Nanobody edits against ribosomal silencing factor RsfS

The target is ribosomal silencing factor RsfS from Clostridia: MQEKELALQATQILYDHRAQDILGLRVAHLTVVTDYLVIASGTNALHVRALQEYLEEELEKKGVVRRRVEGEASGRWVVLDYGSVIVHLFHPEERAYYRLERLWDDGQNRLELPFNEDELVRERV

The starting nanobody, numbered sequentially along its chain: QVQLVESGGGSVQAGGSLRLSCAASGVTSSISIMGWFRQAPGKQREFVAAILLRSGNTYYADSVKGRFTITRDNAKNTMYLQMDSLKPEDTAVYYCNAFSPATIPEISGYWGQGTQVTVSS

Backbone model:
């Protein structure tokens, strides 16, 4: 599976499971560690854990297995490393506190998502 | 092995300036971001500023934007935080930090020992 396609499928799976504020970013020009970041929020810690499980399960059905995970015990910030794609799942409070996407979003590197982009690009207030 | 050493902390009157330095050694290509966090007594550690090593892009917490400037001297492997217009609420231990987009900084990031900044009213 190509790197961009993997990133887009991750965003689709998260969307299908009601993740909020879903963002895909092309980052190969910013770091050598990965090609794409996918960033999303759950509504609470249980939802974040559920999103992690759904994402892992659905990608595994497609033959894609994560290399490692960090932060899963708390449900507040979980990082799933798929190599060319890194997925960040946040509790809404942690997302608002760190604003990770502001570090990586240069205004010109957002992926076009495979679902209604306007509904997913809204800023949390 | 990655090692980070801060310096430049101290005491200053409100409205004053300080410049923090972070000397880095052992930095590998897996490190993509360097930055500063701070922790005031009784509070959680909070993000202050970061610089992406490949692009030079910078990002600041809203509380310091316009007053603090992060820079890097690639030749010396040293990152700086210029802190201007200091306020008593900037009083904290400041930590230099290095990490990658595949990690959570507080779990797998590299941290210096911290340097105390005290701002008197």
């Amino acid at each position: 599976m190509q790197e961009k396609e993997l990133a887009l499928q991750a965003t689709q799976i998260l969307y299908d499971h009601r993740a909020q504020d879903i963002l895909g970013l092309r980052v190969a020009h910013l770091t050598v560690v990965t090609d794409y970041l996918v960033i999303a929020s759950g509504t609470n810690a249980l939802h974040v854990r559920a999103l992690q499980e759904y994402l892992e399960e659905e990608l595994e059905k497609k033959g894609v297995v994560r290399r490692r995970v960090e932060g899963e015990a708390s449900g507040r910030w979980v990082v799933l490393d798929y190599g060319s794609v890194i997925v960040h799942l946040f509790h809404p409070e942690e997302r608002a506190y760190y604003r990770l996407e502001r570090l990586w979003d240069d205004g010109q590197n957002r992926l076009e998502l495979p679902f209604n982009e306007d509904e997913l690009v809204r800023e949390r207030v | 092995q990655v090692q980070l050493v801060e310096s430049g902390g101290g005491s200053v009157q409100a409205g004053g300036s300080l410049r923090l330095s972070c000397a880095a050694s052992g930095v590998t290509s897996s490190i993509s971001i360097m930055g500063w966090f701070r922790q005031a007594p009784g509070k959680q550690r909070e993000f202050v500023a970061a610089i992406l090593l490949r692009s030079g892009n910078t990002y600041y917490a809203d509380s310091v934007k316009g007053r603090f400037t992060i820079t890097r001297d690639n030749a010396k492997n040293t990152m700086y935080l210029q802190m201007d217009s200091l306020k008593p609420e900037d009083t904290a231990v400041y930590y230099c930090n290095a990490f990658s987009p595949a990690t959570i900084p507080e779990i797998s990031g590299y941290w210096g020992q911290g340097t105390q900044v005290t701002v008197s009213s």

All structures and binding effects here are computed predictions, not measurements.

1. Ile107Glu changes a CDR3 residue that rests against the target's Glu70. Carrying it, the binder is predicted to bind more weakly than the starting design. The new glutamate sits close to Glu70, so a packing contact has probably given way to repulsion between negative charges.

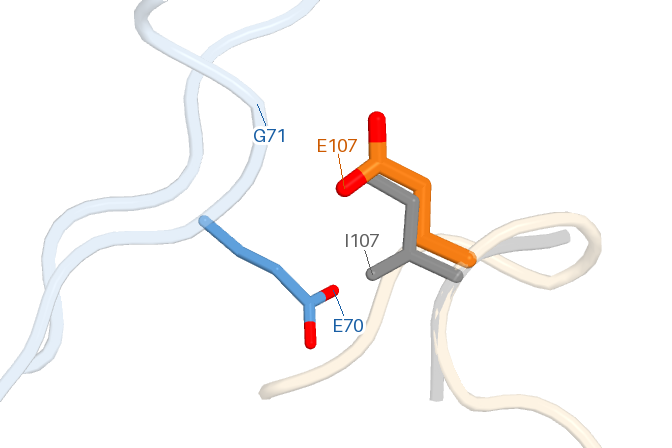
Ile107Glu beside the target's Glu70 and Gly71, with the old side chain gray, the new one orange and target residues blue. Here and below, any dashes link polar atoms that lie close in one sampled model; the text counts only contacts that most of the models share.

2. Ile33Arg + Thr103Asp replaces a CDR1 contact with the target's Leu103 and Trp104, and a CDR3 contact with its Glu70. The predicted effect is strongly unfavorable, and no reliable bound arrangement emerges. Arginine brings charge to a hydrophobic patch and aspartate brings acid toward acid, so either could be responsible.

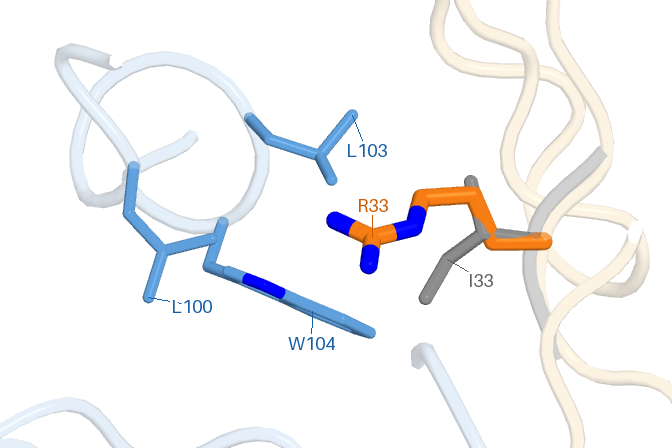
Ile33Arg, overlaid on the earlier pose, with the target's Leu100, Leu103 and Trp104.

3. Leu52Asn + Ser108Thr alters a CDR2 leucine lying against the target's Leu30, Leu103 and Trp104, and a CDR3 serine hydrogen-bonded to its Glu70. If you make both edits, predicted binding goes up, and this becomes the best design so far. Asn52 still touches the target's Leu30 and now hydrogen-bonds to its backbone, while Thr108 keeps the bond to Glu70 and adds packing. Either gain could help, as could new packing by the binder's Phe47, Phe99 and Pro101.

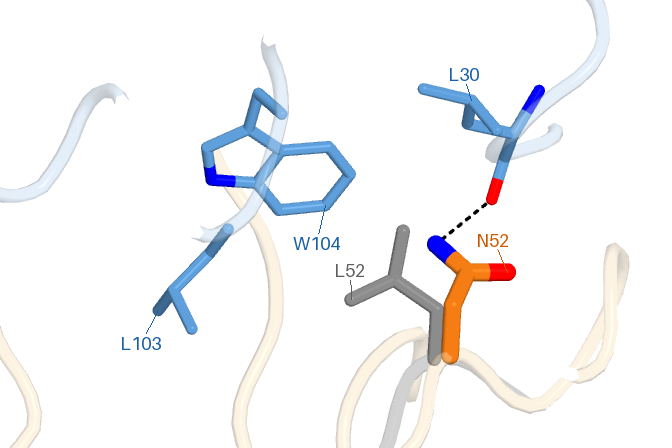
Leu52Asn with the target's Leu30, Leu103 and Trp104.

4. Ser55Gly trims a CDR2 residue that only grazes the target's Leu30. Predicted affinity improves, and the edit is kept. Glycine makes no more contact than serine did, but elsewhere the binder's Phe47 moves from the target's Arg102 to Tyr97, and Asn52 loses its bond to the target's Leu30. Glycine's backbone freedom may let the binder settle differently, though the local contacts don't explain the gain.

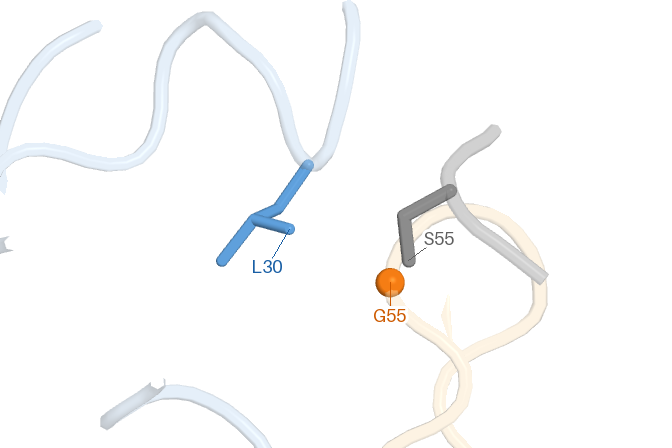
Ser55Gly near the target's Leu30.

5. Phe99Arg + Ser100Thr changes CDR3, where the phenylalanine now has no consistent target contact and the serine brushes the target's Val33. With this pair, the modelled interaction is stronger than that of the best design so far, so both edits carry forward. Arg99 only skims the target's Leu100 and Leu103, and Thr100 has no lasting partner. Contacts are gained and lost further along the loop, which suggests an indirect effect that can't be assigned to either edit.

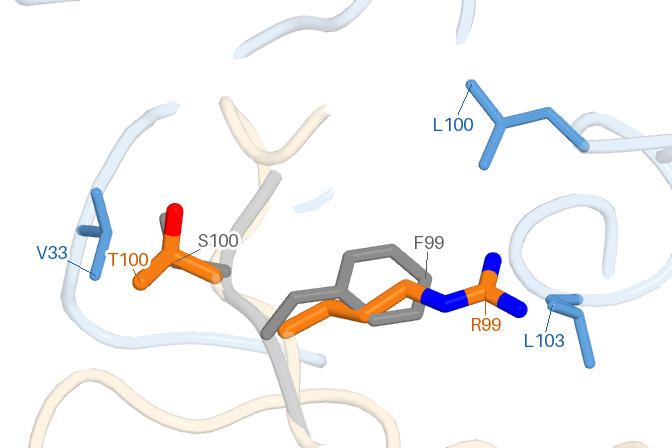
Phe99Arg + Ser100Thr with the target's Val33, Leu100 and Leu103.

6. Asn52Glu replaces a CDR2 side chain that by now hydrogen-bonds to the backbone of the target's Leu103. The prediction is strongly unfavorable, with no dependable docking. Glutamate cannot donate a hydrogen bond as an amide can, and its charge is probably costly among the nearby hydrophobic residues.

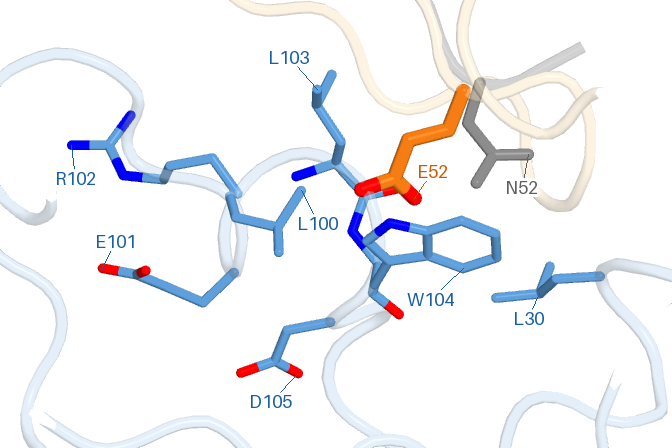
Asn52Glu, overlaid on the earlier pose, with the target's Leu30 and Leu100 through Asp105.

7. Thr58Arg + Ile104Trp changes a CDR2 residue in faint contact with the target's Leu103 and a CDR3 residue nestled against its Glu70, Trp77 and Val79. Make these edits and predicted binding falls sharply. Arg58 finds no steady partner, and Trp104 of the binder meets the target's Gly71 and Trp77 but leaves Glu70 and Val79. The binder's Asn57 also loses its bond to the target's Arg102. The indole may be too bulky here, though the arginine could share the blame.

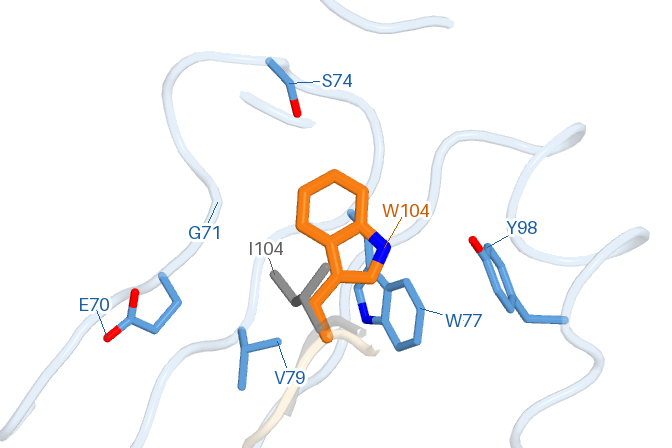
Ile104Trp with target residues including Glu70, Gly71, Trp77 and Val79.

8. Ser30Tyr enlarges a CDR1 residue that just reaches the target's Val33. Predicted affinity is about the same, and the edit is not kept. The ring does lie against the target's Val32 and Val33, but this extra contact apparently adds little.

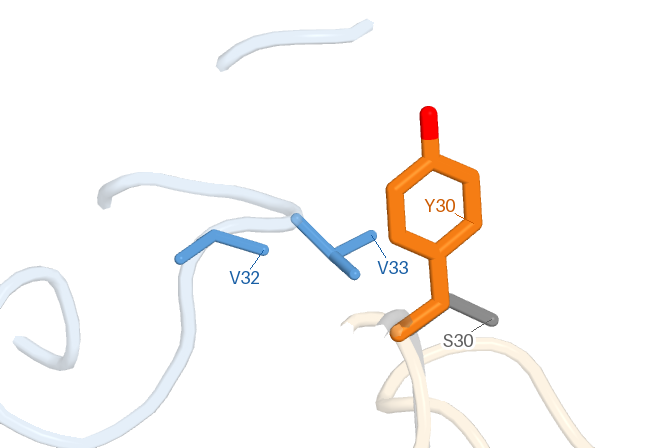
Ser30Tyr with the target's Val32 and Val33.

9. Ile33Glu swaps out the CDR1 isoleucine that sits against the target's Leu103 and Trp104. Carrying it, the binder has a far weaker predicted interaction than the best design so far, and cannot be placed with confidence. This edit comes alone, so position 33 clearly matters in the model. Together with the arginine mutant, it suggests that this hydrophobic patch takes charge poorly.

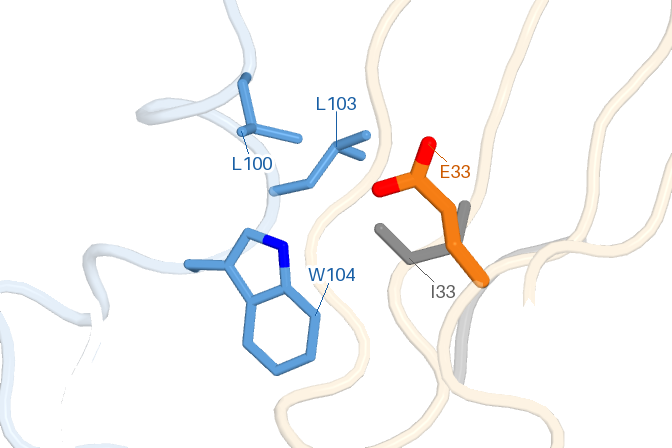
Ile33Glu, overlaid on the earlier pose, with the target's Leu100, Leu103 and Trp104.

10. Thr108Ser restores the original CDR3 residue where threonine leans on the target's Glu70. It has essentially no predicted effect, and threonine stays. Serine hydrogen-bonds to Glu70, so either small hydroxyl side chain seems to serve. That hints that Leu52Asn drove the gain in mutant 3, although the background has since changed.

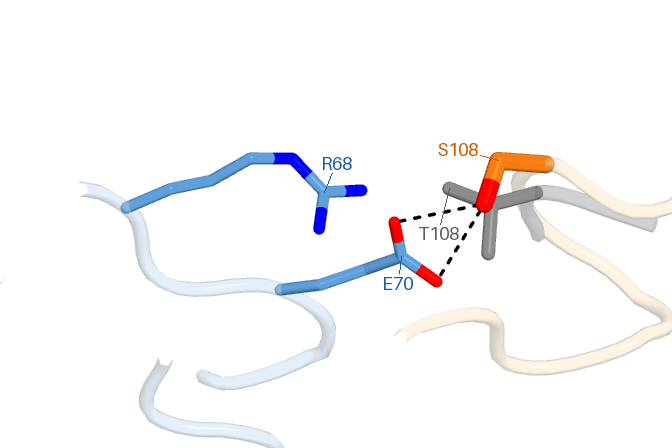
Thr108Ser with the target's Arg68 and Glu70.

11. Asn52Gln lengthens the CDR2 amide that bonds to the backbone of the target's Leu103. If you make this edit, predicted binding stays put, so asparagine remains. Glutamine bonds to the backbone of the target's Leu30 instead and packs against Leu103 and Trp104. Since it is close to glutamate in shape, the drop in mutant 6 probably reflects charge or a lost hydrogen-bond donor rather than length.

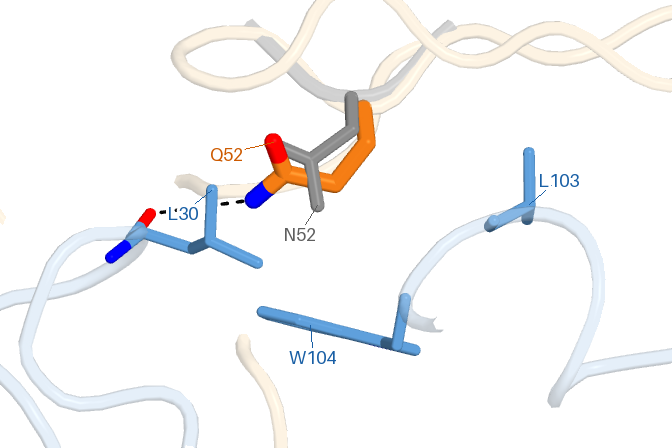
Asn52Gln with the target's Leu30, Leu103 and Trp104.

12. Tyr59Leu replaces a CDR2 ring lying along the target's Tyr98, Arg99, Arg102 and Leu103. Predicted affinity is maintained, and the edit is set aside. Leucine keeps these contacts except Tyr98, and the binder's Tyr60 gains a backbone hydrogen bond to the target's Arg99. Nonpolar bulk seems sufficient here, without an aromatic ring.

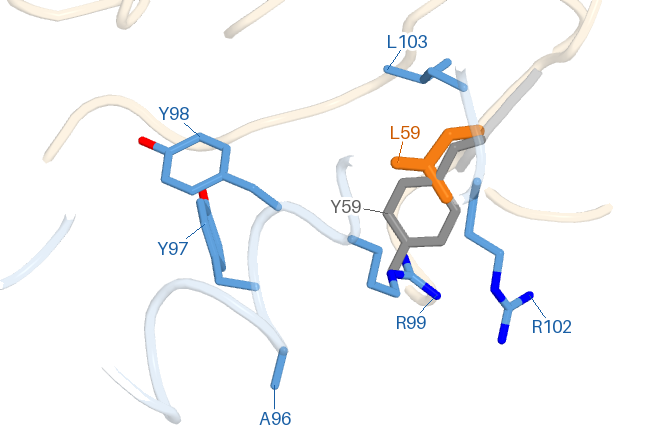
Tyr59Leu with target residues including Tyr98, Arg99, Arg102 and Leu103.

13. Pro105Tyr + Glu106Leu changes a CDR3 proline resting on the target's Trp77 and a glutamate that brushes its Tyr98. The mutant's predicted interaction is much weaker than that of the best design so far, with no trustworthy bound pose. Proline may hold the loop in shape as well as meet the tryptophan, but its loss can't be separated from that of the glutamate.

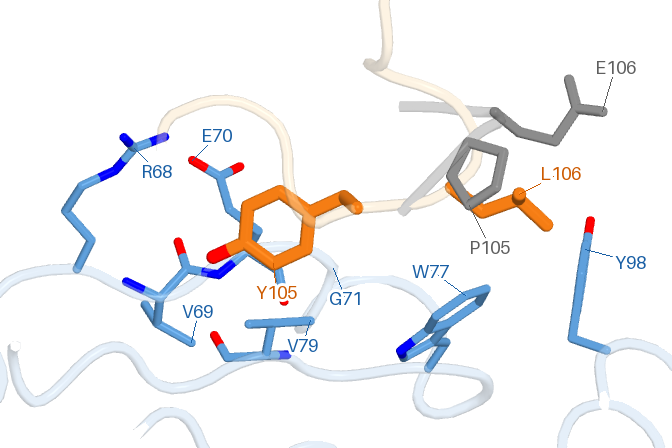
Pro105Tyr + Glu106Leu, overlaid on the earlier pose, with target residues including Glu70, Trp77 and Tyr98.

14. Arg54Gln removes the charge from a CDR2 residue lying against the target's Leu30. The predicted effect is neutral, and arginine is retained. Glutamine touches the same leucine, which suggests that the contact relies on the side chain's nonpolar stem.

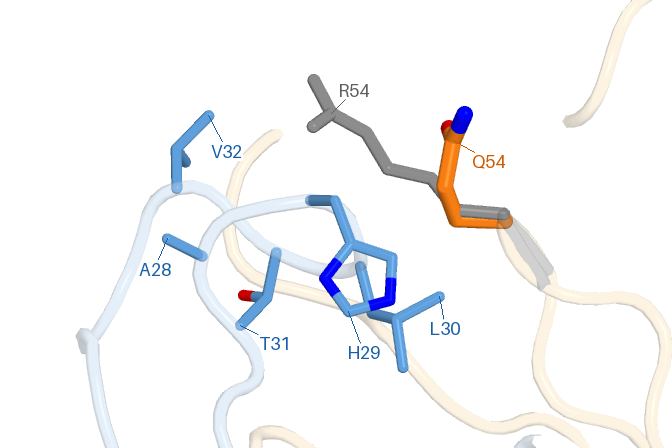
Arg54Gln with the target's Ala28 through Val32.

15. Ser32Thr + Asn52Phe alters a CDR1 serine that bonds to the target's Thr31 and touches its Trp104, plus the CDR2 asparagine bonded to the target's Leu103 backbone. With both in place, predicted binding goes down steeply. Thr32 keeps serine's contacts, while Phe52 packs against the target's Leu30, Leu103 and Trp104 without a hydrogen bond. The binder's Phe37 and Phe47 lose hold of the target's Tyr98 and Tyr97, respectively. The large ring may push the binder out of position, but neither edit is tested alone.

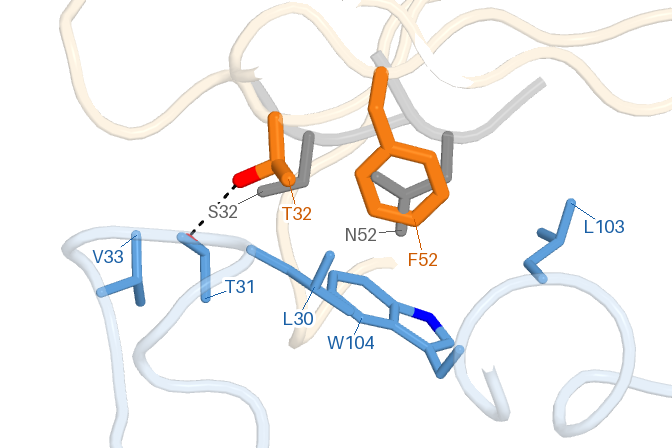
Ser32Thr + Asn52Phe with the target's Leu30, Thr31, Val33, Leu103 and Trp104.

16. Ile51Leu reshapes a CDR2 residue that scarcely reaches the target's Leu103. Predicted affinity holds level, and the edit is not adopted. Leucine is just as marginal a contact, so the swap probably changes little at the interface.

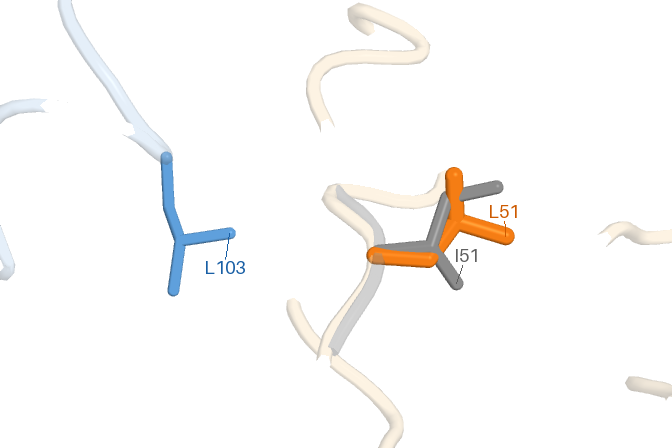
Ile51Leu near the target's Leu103.

17. Asn57His + Ile104Val replaces a CDR2 asparagine that bonds to the backbone of the target's Arg102 and Asp105 and touches Leu103. It also shortens the CDR3 isoleucine against the target's Glu70, Trp77 and Val79. Carrying both, the binder is predicted to bind far more weakly than the best design so far. His57 touches the target's Leu103 and Asp106 but makes no such hydrogen bonds, whereas Val104 keeps isoleucine's partners. The lost bonds are the likelier cause, though valine's smaller size may contribute.

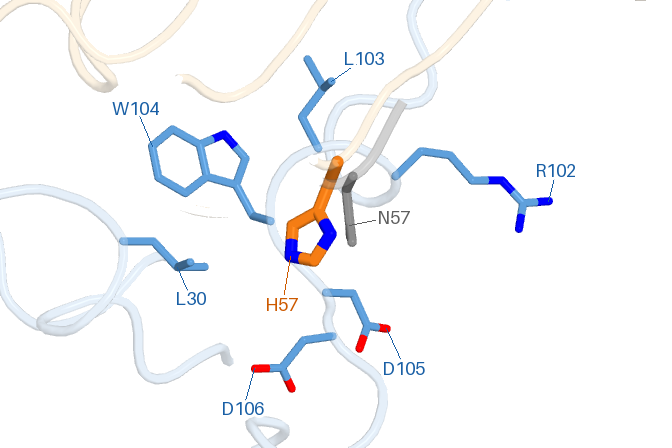
Asn57His with the target's Leu30 and Arg102 through Asp106.

The best design overall is mutant 5, which carries Leu52Asn + Ser55Gly + Phe99Arg + Ser100Thr + Ser108Thr. It has a confidently modelled interface and is predicted to bind far better than the start.

Its sequence: QVQLVESGGGSVQAGGSLRLSCAASGVTSSISIMGWFRQAPGKQREFVAAINLRGGNTYYADSVKGRFTITRDNAKNTMYLQMDSLKPEDTAVYYCNARTPATIPEITGYWGQGTQVTVSS

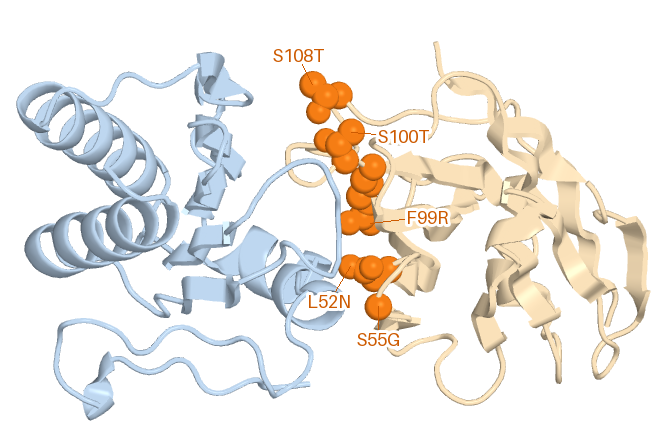
The final complex, with the target pale blue, the binder pale orange and side chains that differ from the start as orange spheres.

What does RsfS want from a binder? The predictions favor nonpolar cover for the target's Leu103 and Trp104, supplied by the binder's Ile33, with tyrosine or leucine at binder position 59 along the same helix. Nearby, they favor neutral amides that bond to the target's backbone: asparagine or glutamine at 52, and probably asparagine at 57. Glycine is favored at 55. The binder's Ser32 bonds to the target's Thr31, while framework residues Phe37 and Phe47 meet the target's Tyr98 and Tyr97.

In CDR3, the favored design sets Pro101 against the target's Val33 and Trp104, Ile104 against its Trp77 and Val79, Pro105 against Trp77, and a small hydroxyl side chain at 108 beside Glu70. The Arg99 and Thr100 pair in the binder helps despite little direct contact.

The predictions argue against charge at binder position 33 and glutamate at 52 or 107. Large aromatics at 52, 104 and 105 also look risky, though each is seen only alongside another edit.